The binder covers a mostly helical surface of YhcO, an uncharacterized protein from Escherichia coli O157:H7, where a hydrophobic patch lies between arginines and a run of acidic residues.

Target: MNIYTFDFDEIESQEDFYRDFSQTFGLAKDKVRDLDSLWDVLMNDVLPLPLEIEFVHLGEKTRRRFGALILLFDEAEEELEGHLRFNVRH

Starting antibody Fv: VH: EVQLVQSGAEVKKPGSSVKVSCKASGGIFRNLIISWVRQAPGQGLEWMGGIIILIETINYAQKFQGRVTITADESTSTAYMELSSLRSEDTAVYYCARALISGLGIYIWGQGTLVTVSS VL: NFMLTQPHSVSESPGKTVTISCTRSSGSIGSSFVYWYQQRPGSAPTTVIYRNNKRPSGVPDRFSGSIDSSSNSASLTISGLKTEDEADYYCQSAEPHKFIMVFGGGTKLTVL

A model of the two together, with the target as the first chain:
Amino acid sequence: MNIYTFDFDEIESQEDFYRDFSQTFGLAKDKVRDLDSLWDVLMNDVLPLPLEIEFVHLGEKTRRRFGALILLFDEAEEELEGHLRFNVRH
Amino acid sequence: EVQLVQSGAEVKKPGSSVKVSCKASGGIFRNLIISWVRQAPGQGLEWMGGIIILIETINYAQKFQGRVTITADESTSTAYMELSSLRSEDTAVYYCARALISGLGIYIWGQGTLVTVSS
Amino acid sequence: NFMLTQPHSVSESPGKTVTISCTRSSGSIGSSFVYWYQQRPGSAPTTVIYRNNKRPSGVPDRFSGSIDSSSNSASLTISGLKTEDEADYYCQSAEPHKFIMVFGGGTKLTVL
Repeated sequence: MNIYTFDFDEIESQEDFYRDFSQTFGLAKDKVRDLDSLWDVLMNDVLPLPLEIEFVHLGEKTRRRFGALILLFDEAEEELEGHLRFNVRH
Repeated sequence: EVQLVQSGAEVKKPGSSVKVSCKASGGIFRNLIISWVRQAPGQGLEWMGGIIILIETINYAQKFQGRVTITADESTSTAYMELSSLRSEDTAVYYCARALISGLGIYIWGQGTLVTVSS
Repeated sequence: NFMLTQPHSVSESPGKTVTISCTRSSGSIGSSFVYWYQQRPGSAPTTVIYRNNKRPSGVPDRFSGSIDSSSNSASLTISGLKTEDEADYYCQSAEPHKFIMVFGGGTKLTVL
């Protein structure tokens, strides 16, 4: 299972995350641009499952700023029954 | 699986307040989105407001702005909805519900709390 | 904000198929996910469709949801109707950026 790490010392906005996510998975520009389109990509056999997404360097302020992304990936892990794994590390 | 258990039925006088509790179990409380929905007798579902606990975002339906207060207590895994200045038309069943961040729709409903406002 | 309009009531015989519409007044129906709730008399609602067309565990596959961009509507379809399907059905959508939920007015399904 491949692990894909996103470093929130380097990611400063949700737009930065969407860009980095798209580059990591070779997705077309604008395929991931908001929470709903991210959800579609997670659910629709676009990614090479099984895989793990890891967020690192999330302090308390950063967790609040990116909380909607955290909640989305938690929901996706549950929906995909662990074929997508999601972890948050400091 | 998340479960929501609400406080029991209440009978209130006009002009008073009611505070309904919603205890969550079976999940990580701070990761929940709790929505409050009411239903008057014979009527449809009416959204009152909600809280995204992790990011501390609260919003209220315009109709209830100024009368409703939604809070969450992580130490007891309990959300609350308080409605003030009660009137007879506030007689309804009040539901707490767990929403999903994807589209803000409800996945799990509490059992409901009947609040009766009468003289 | 927008409104969601549902028929007041629908009826159909056991074994047949019924479709309940949910029409959005402004903005695109496709701009946010649609959820469907079933409420039997005297009971709390339960979710039968989430995210347009997905079923929670335990919901029979005879329940399905769809979106029609041309009519700006969502639909709940129940095939092979059973008497236990007699209930009120609500659609719901949202404006997630504003943290606002919008319910349809509800549809009473009678199975005769």

All structures and binding outcomes here are computed predictions, with nothing measured experimentally. H: and L: mark the binder's heavy and light chains, each numbered sequentially; target residues have no prefix. Each mutant is compared with its parent, the best design so far.

## Mutant 1

Q: H:Asn31 touches Leu71, while L:Arg51 rests on Trp39 and forms salt bridges with Glu75 and Glu79. Is H:N31Y + L:R51F predicted to be affinity-enhancing, affinity-reducing or neutral?

A: Probably affinity-reducing. Tyrosine adds contact with Ile70, but phenylalanine loses both salt bridges, which may cost more.

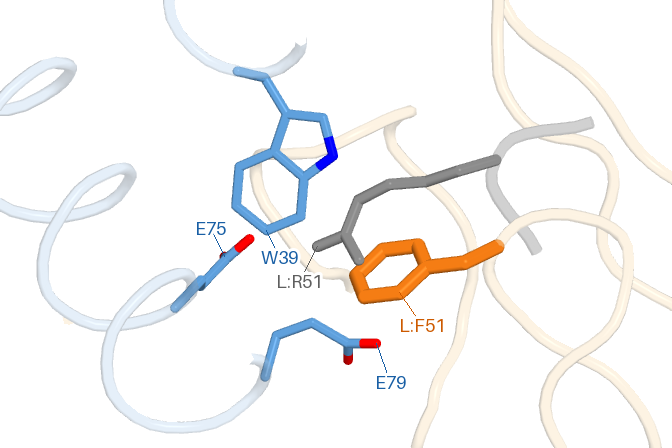
L:R51F beside Trp39, Glu75 and Glu79, with the old side chain gray, the new orange and target residues blue. Here and below, any dashes link polar atoms that lie close in one sampled model; a bond that most other predictions lack is treated as absent in the text.

## Mutant 2

Q: H:Leu54 covers Gly67, Ile70 and Leu71; H:Ile55 meets Arg64 and Gly67. How does H:L54F + H:I55Q look?

A: Unremarkable, with predicted binding about unchanged. Phenylalanine trades Leu71 for Arg63 and Arg64, and glutamine hydrogen-bonds to the Arg65 backbone. Gains and losses may cancel.

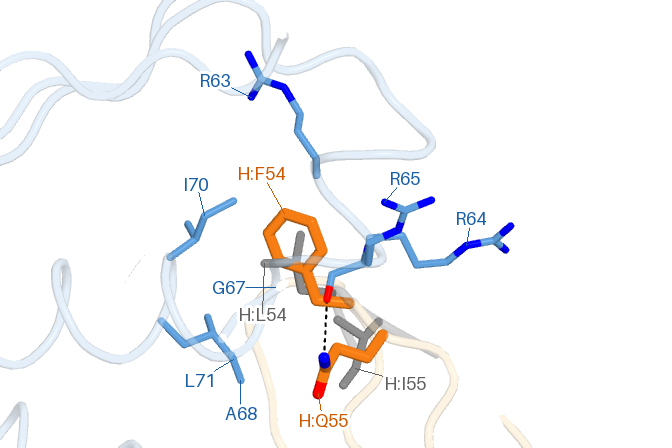
H:L54F + H:I55Q with Arg63, Arg64, Arg65 and Leu71.

## Mutant 3

Q: H:Ile33 contacts Leu71; L:Ser31 grazes Asp36. Does H:I33Y + L:S31N gain or lose affinity?

A: It loses predicted affinity. Asparagine still grazes Asp36, but tyrosine finds no lasting contact and H:Leu54 leaves Ile70 and Leu71, suggesting the ring fits poorly.

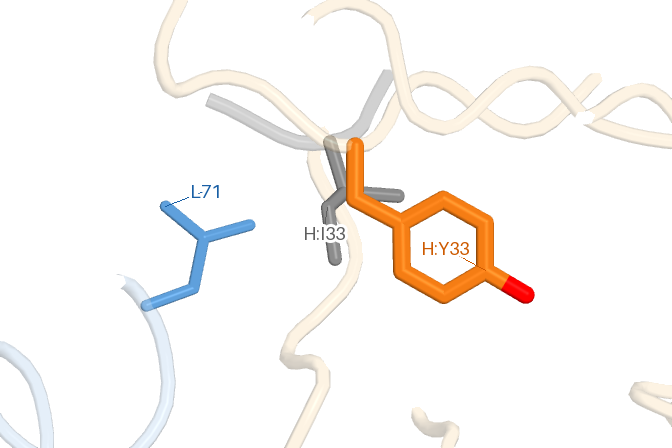
H:I33Y with Leu71.

## Mutant 4

Q: H:Glu56 pairs with Arg64; H:Leu100 lies against Glu75. What would you expect H:E56N + H:L100R to do to binding?

A: Weaken it slightly, by prediction. Arginine gains a salt bridge to Glu78, apparently too little to repay the lost Arg64 pairing.

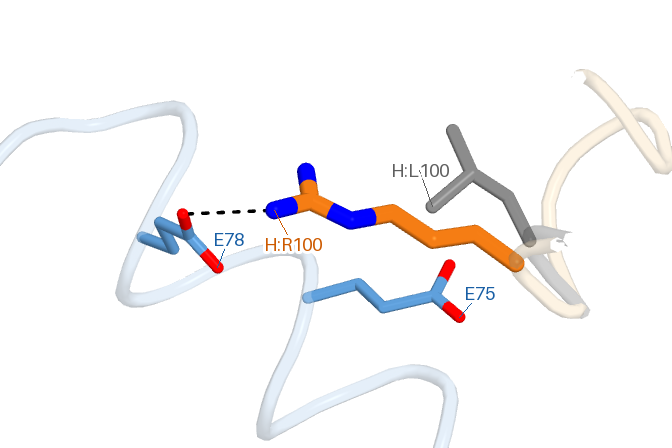
H:L100R with Glu75 and Glu78.

## Mutant 5

Q: H:Leu54 covers the hydrophobic patch; H:Ile101 touches Leu71, Leu72 and Glu75, which also bonds to its backbone. How would you classify H:L54H + H:I101V?

A: Strongly affinity-reducing, as modelled. The binder cannot be placed reliably, so contacts offer no explanation.

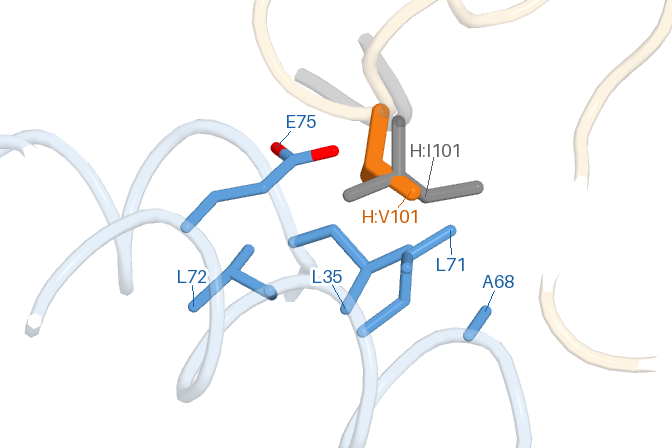
H:I101V with Leu71, Leu72 and Glu75.

## Mutant 6

Q: H:Asn31 touches Leu71; H:Ser102 hydrogen-bonds to Glu75 through backbone and side chain. How does H:N31R + H:S102T look?

A: Very promising: predicted binding improves greatly, and this becomes the parent. Arginine lies along Ile70 and Leu71 and forms a salt bridge with Asp74. Threonine keeps both bonds and, one methyl larger, reaches Trp39. Either or both could be responsible.

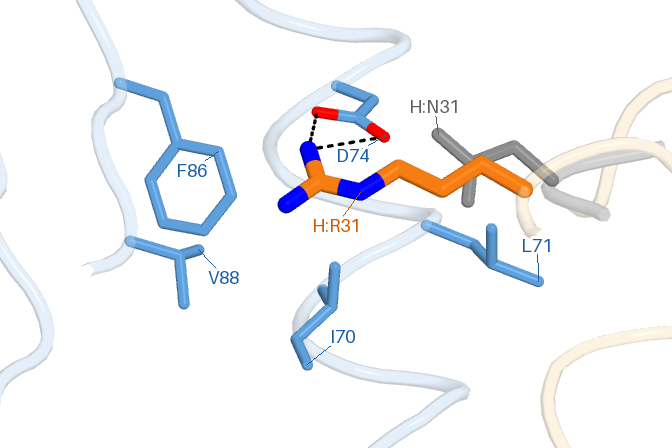
H:N31R with Ile70, Leu71 and Asp74.

## Mutant 7

Q: H:Ile55 meets Arg64 and Gly67; L:Lys54 brushes Glu79. Does H:I55A + L:K54R gain or lose affinity?

A: It loses a little predicted affinity. Arginine pairs with Glu79, but alanine hardly reaches Arg64, and the lost packing may matter more.

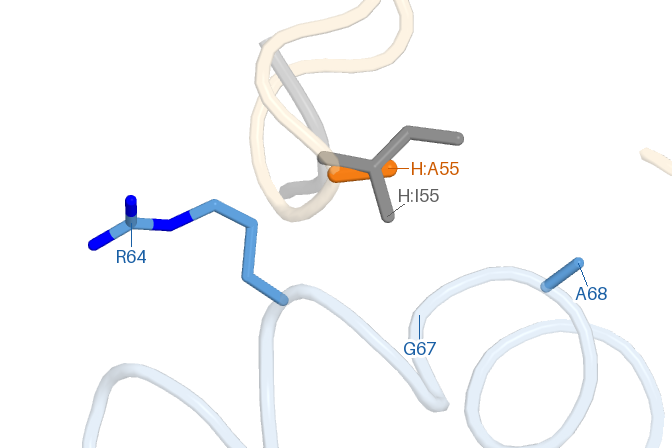
H:I55A with Arg64, Gly67 and Ala68.

## Mutant 8

Q: H:Thr102 and L:Arg51 both engage Trp39 and Glu75, the arginine also Glu79. What should H:T102F + L:R51L do to binding?

A: It is predicted to weaken it greatly. Both replacements still touch Trp39, but their polar bonds to the glutamates are gone, probably leaving those charges poorly satisfied.

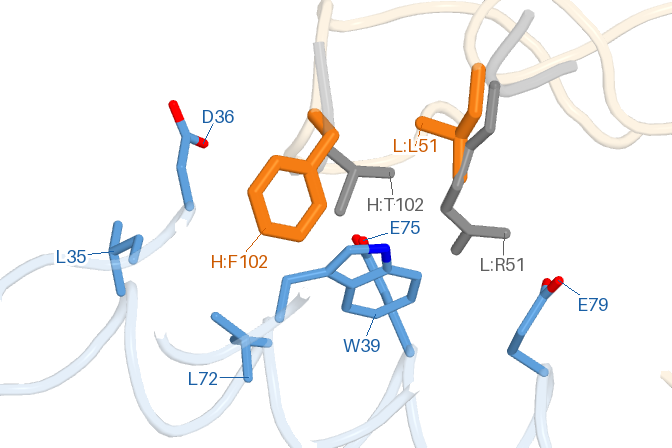
H:T102F + L:R51L with Trp39, Glu75 and Glu79.

## Mutant 9

Q: L:Arg51 bridges Glu75 and Glu79; L:Lys54 skims Glu79. Is L:R51K + L:K54I enhancing, reducing or neutral?

A: It sharply reduces computed affinity. The new lysine keeps Trp39 but neither salt bridge, and isoleucine makes no stable contact. Charge alone seems unable to replace arginine's longer, forked side chain.

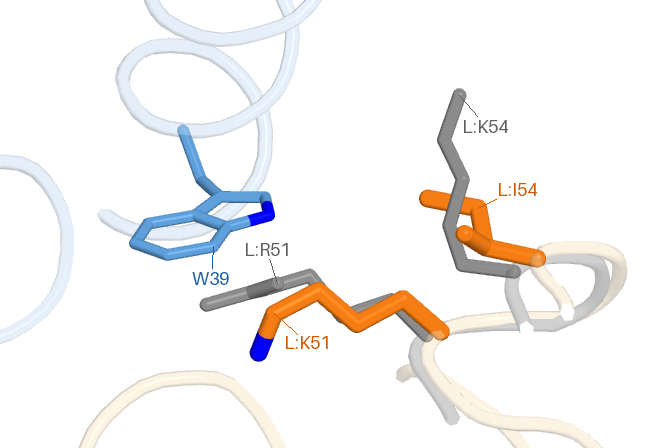
L:R51K + L:K54I near Trp39, with the old binder laid onto the new pose.

## Mutant 10

Q: H:Leu54 touches Arg63, Gly67, Ile70 and Leu71; L:Arg51 holds Trp39 and both glutamates. How does H:L54W + L:R51H look?

A: Poor; modelled binding deteriorates badly. Tryptophan retains only Arg63, and histidine only Trp39. Lost packing and lost salt bridges may both contribute.

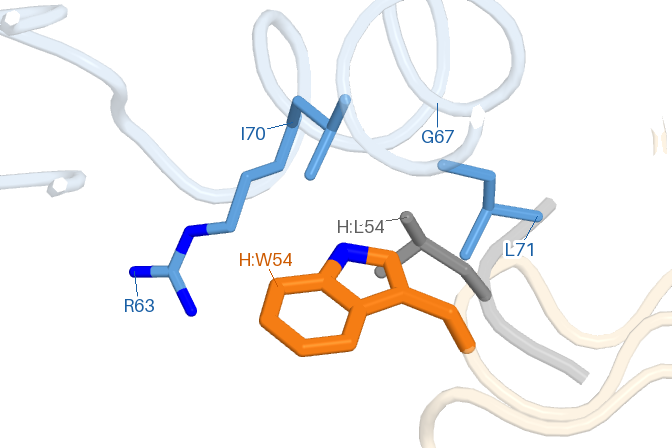
H:L54W with Arg63, Gly67, Ile70 and Leu71.

## Mutant 11

Q: H:Arg98 has no lasting target contact; framework L:Tyr50 hydrogen-bonds to Glu79. Does H:R98K + L:Y50N gain or lose affinity?

A: Neither; predicted affinity is roughly conserved. Neither replacement engages the target. The Glu79 bond may be dispensable, or offset by a new one between H:Tyr107 and Glu78.

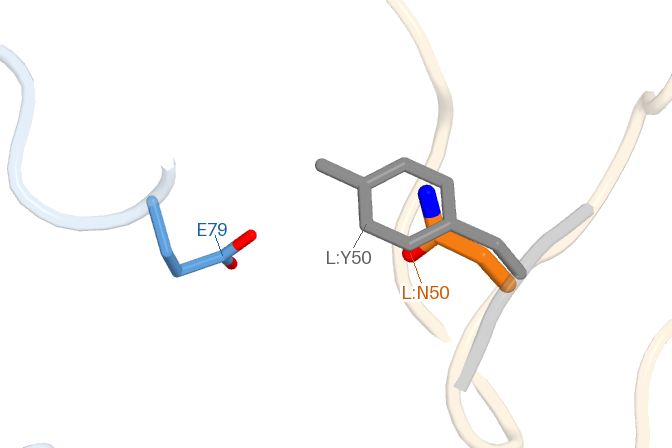
L:Y50N with Glu79.

## Mutant 12

Q: H:Ile55 meets Arg64 and Gly67; H:Thr102 engages Trp39 and Glu75. What should H:I55T + H:T102K do to binding?

A: Little, by prediction. The new threonine keeps Gly67. Lysine retains Trp39 and the backbone bond to Glu75, and its salt bridge with Asp36 may replace the lost hydroxyl bond.

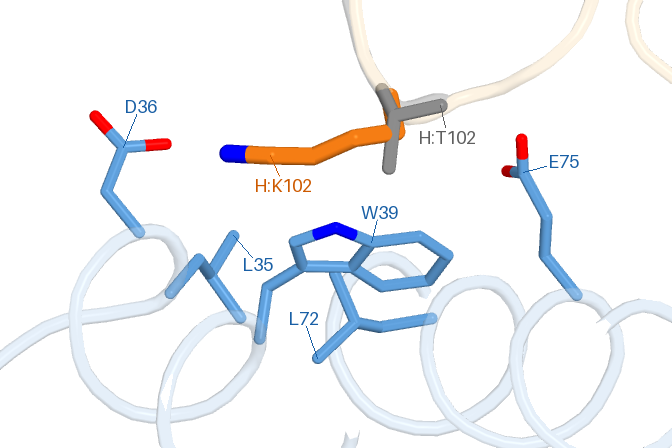
H:T102K with Asp36, Trp39 and Glu75.

## Mutant 13

Q: H:Arg30 pairs with Glu60 but sits near Arg63; H:Ile53 has no steady partner. How would you classify H:R30S + H:I53L?

A: Neutral, as computed. Neither new residue holds the target, and removing an attraction together with a repulsion plausibly evens out.

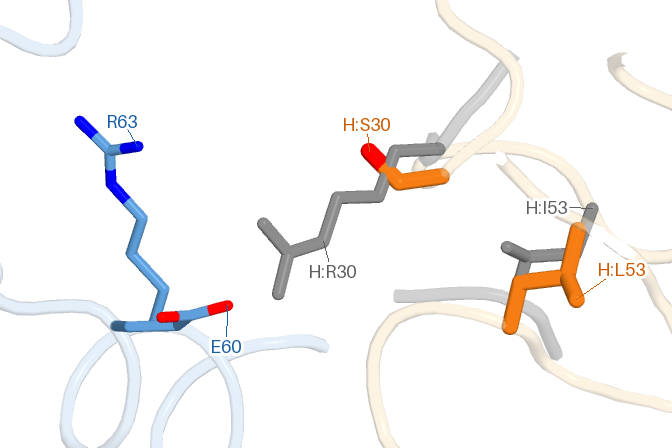
H:R30S + H:I53L with Glu60 and Arg63.

## Mutant 14

Q: H:Leu54 spans Arg63, Gly67, Ile70 and Leu71; H:Ile55 meets Arg64 and Gly67. How does H:L54I + H:I55A look?

A: Promising: predicted binding improves, making this the parent. H:Ile54 keeps the patch without Arg63, alanine only grazes the helix, and H:Ile101 gains Ala68. The loops may settle better, though the contacts do not clearly explain the gain.

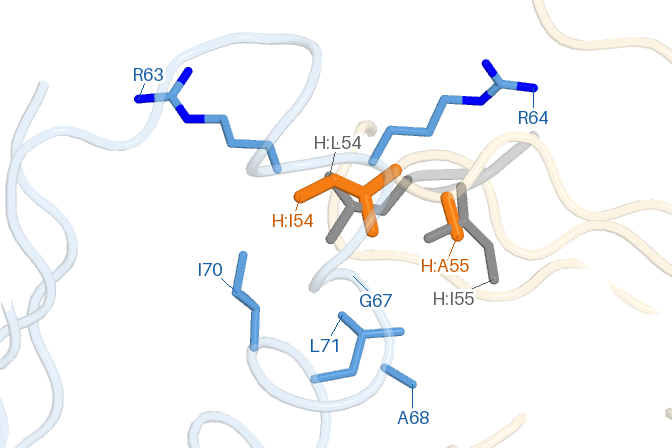
H:L54I + H:I55A with Arg64, Gly67, Ile70 and Leu71.

## Mutant 15

Q: H:Ile54 covers Gly67, Ile70 and Leu71; H:Ile101 touches Ala68, Leu71, Leu72 and Glu75. Does H:I54E + H:I101V gain or lose affinity?

A: Neither, in the prediction. Valine keeps all those contacts, while glutamate's salt bridge with Arg63 may compensate for leaving Ile70.

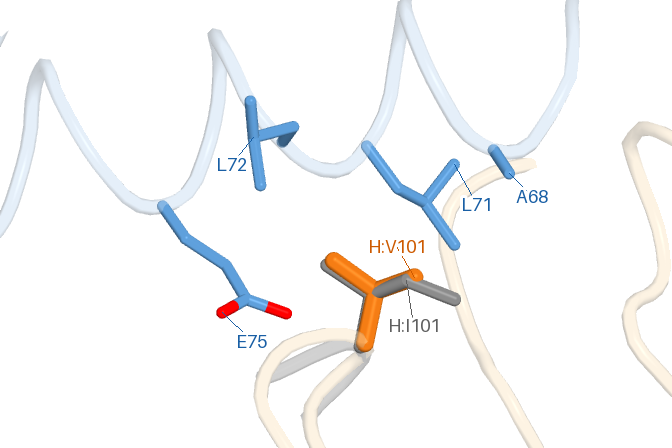
H:I101V with Ala68, Leu71, Leu72 and Glu75.

## Mutant 16

Q: H:Ile54 sits on the patch; L:Arg51 bridges Glu75 and Glu79. What would you expect from H:I54K + L:R51L?

A: Much weaker predicted binding. Lysine preserves the patch contacts, but leucine keeps only Trp39, and H:Arg31 loses packing against Ile70 and Asp74. The missing glutamate bridges are again the likeliest cause.

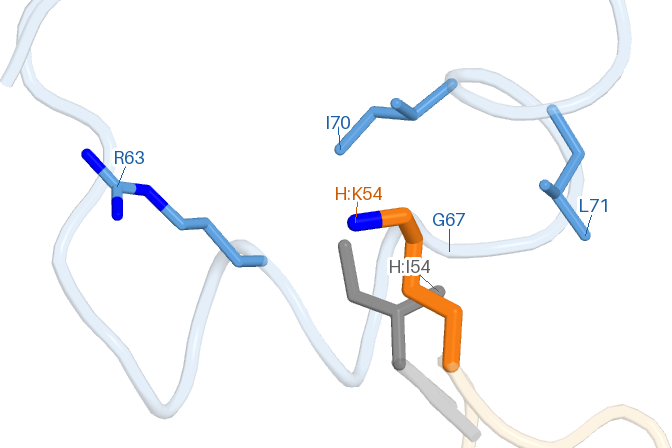
H:I54K with Arg63, Gly67, Ile70 and Leu71.

## Mutant 17

Q: H:Ala55 grazes Arg64 and Gly67; L:Ile100 has no regular target contact. Is H:A55I + L:I100V enhancing, reducing or neutral?

A: Neutral for modelled affinity. H:Ile55 meets Gly67 and Ala68, while valine stays uninvolved. H:Ile101 loses Ala68, so packing may merely be redistributed.

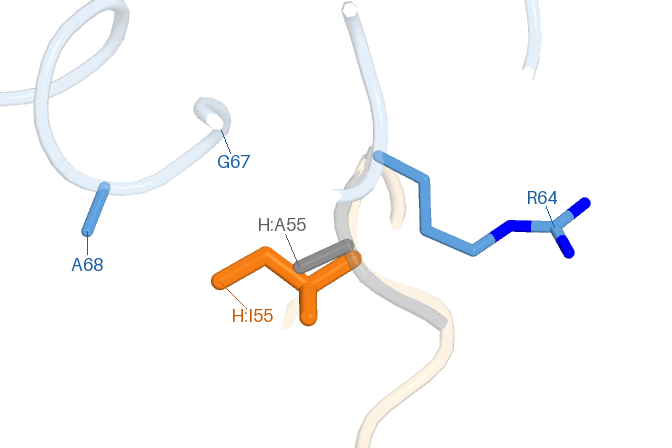
H:A55I with Arg64, Gly67 and Ala68.

## Mutant 18

Q: H:Ala55 skims Arg64 and Gly67; H:Leu104 lacks a stable contact. How does H:A55I + H:L104F look?

A: Mildly promising: predicted binding improves slightly, and both changes are kept. Isoleucine touches Gly67 and Ala68 and adds a backbone hydrogen bond with Arg64. Phenylalanine does not engage the target, so any contribution is presumably indirect.

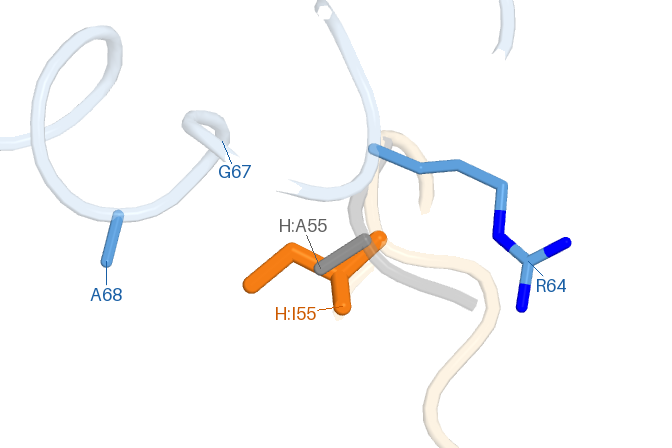
H:A55I with Arg64, Gly67 and Ala68.

## Mutant 19

Q: H:Ile52 brushes Leu71; H:Leu100 lies against Glu75. Does H:I52F + H:L100D gain or lose affinity?

A: It loses predicted affinity. Phenylalanine reaches Ala68 and Leu71, but H:Ile54 leaves Ile70 and Leu71, and aspartate puts negative charge beside Glu75. Crowding and repulsion are both plausible.

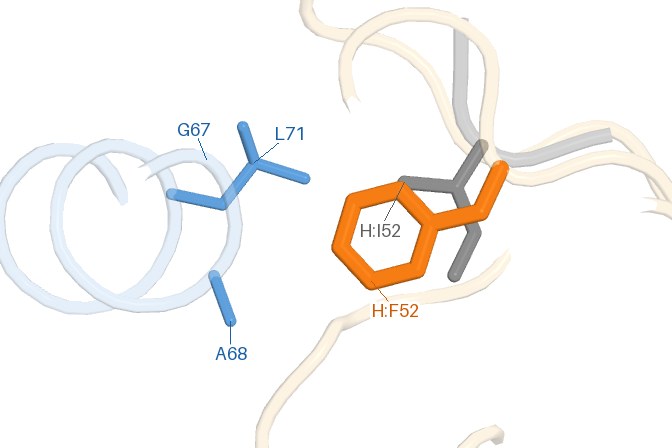
H:I52F with Gly67, Ala68 and Leu71.

## What the predictions favor

The best design is mutant 18, predicted to bind far better than the start. It carries H:N31R + H:L54I + H:S102T + H:L104F, with H:Ile55 restored.

Its sequence: VH: EVQLVQSGAEVKKPGSSVKVSCKASGGIFRRLIISWVRQAPGQGLEWMGGIIIIIETINYAQKFQGRVTITADESTSTAYMELSSLRSEDTAVYYCARALITGFGIYIWGQGTLVTVSS VL: NFMLTQPHSVSESPGKTVTISCTRSSGSIGSSFVYWYQQRPGSAPTTVIYRNNKRPSGVPDRFSGSIDSSSNSASLTISGLKTEDEADYYCQSAEPHKFIMVFGGGTKLTVL

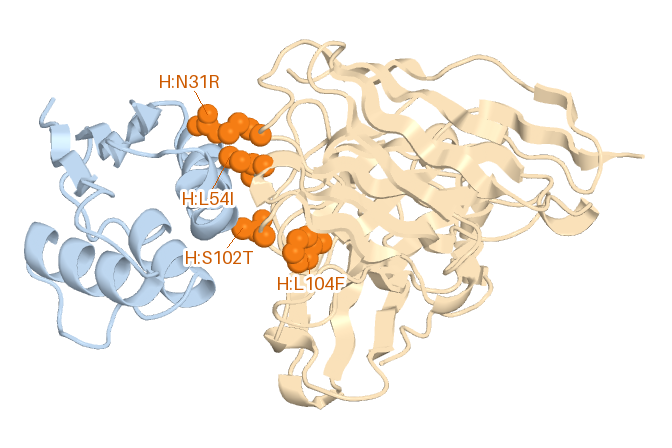
The final complex, with the target pale blue, the binder pale orange and side chains that differ from the start as orange spheres.

The predictions favor an aliphatic center with positive partners for the surrounding acids. H:Ile33, H:Ile54 and H:Ile101, one from each heavy-chain CDR, gather around Leu71. H:Arg31 reaches Asp74, while H:Thr102 touches Trp39 and hydrogen-bonds to Glu75. L:Arg51 in CDR-L2 bridges Glu75 and Glu79 and appears the most important to keep: mutants replacing it range from probably worse to far worse, although each carries a second change.

There is more latitude at H:30 and H:55, and particular pairings tolerate glutamate at H:54, valine at H:101 or lysine at H:102. With the same caution about paired changes, the predictions discourage bulky rings that draw H:54 off Ile70 and Leu71, negative charge beside Glu75, and nonpolar replacements for that glutamate's bonding partners.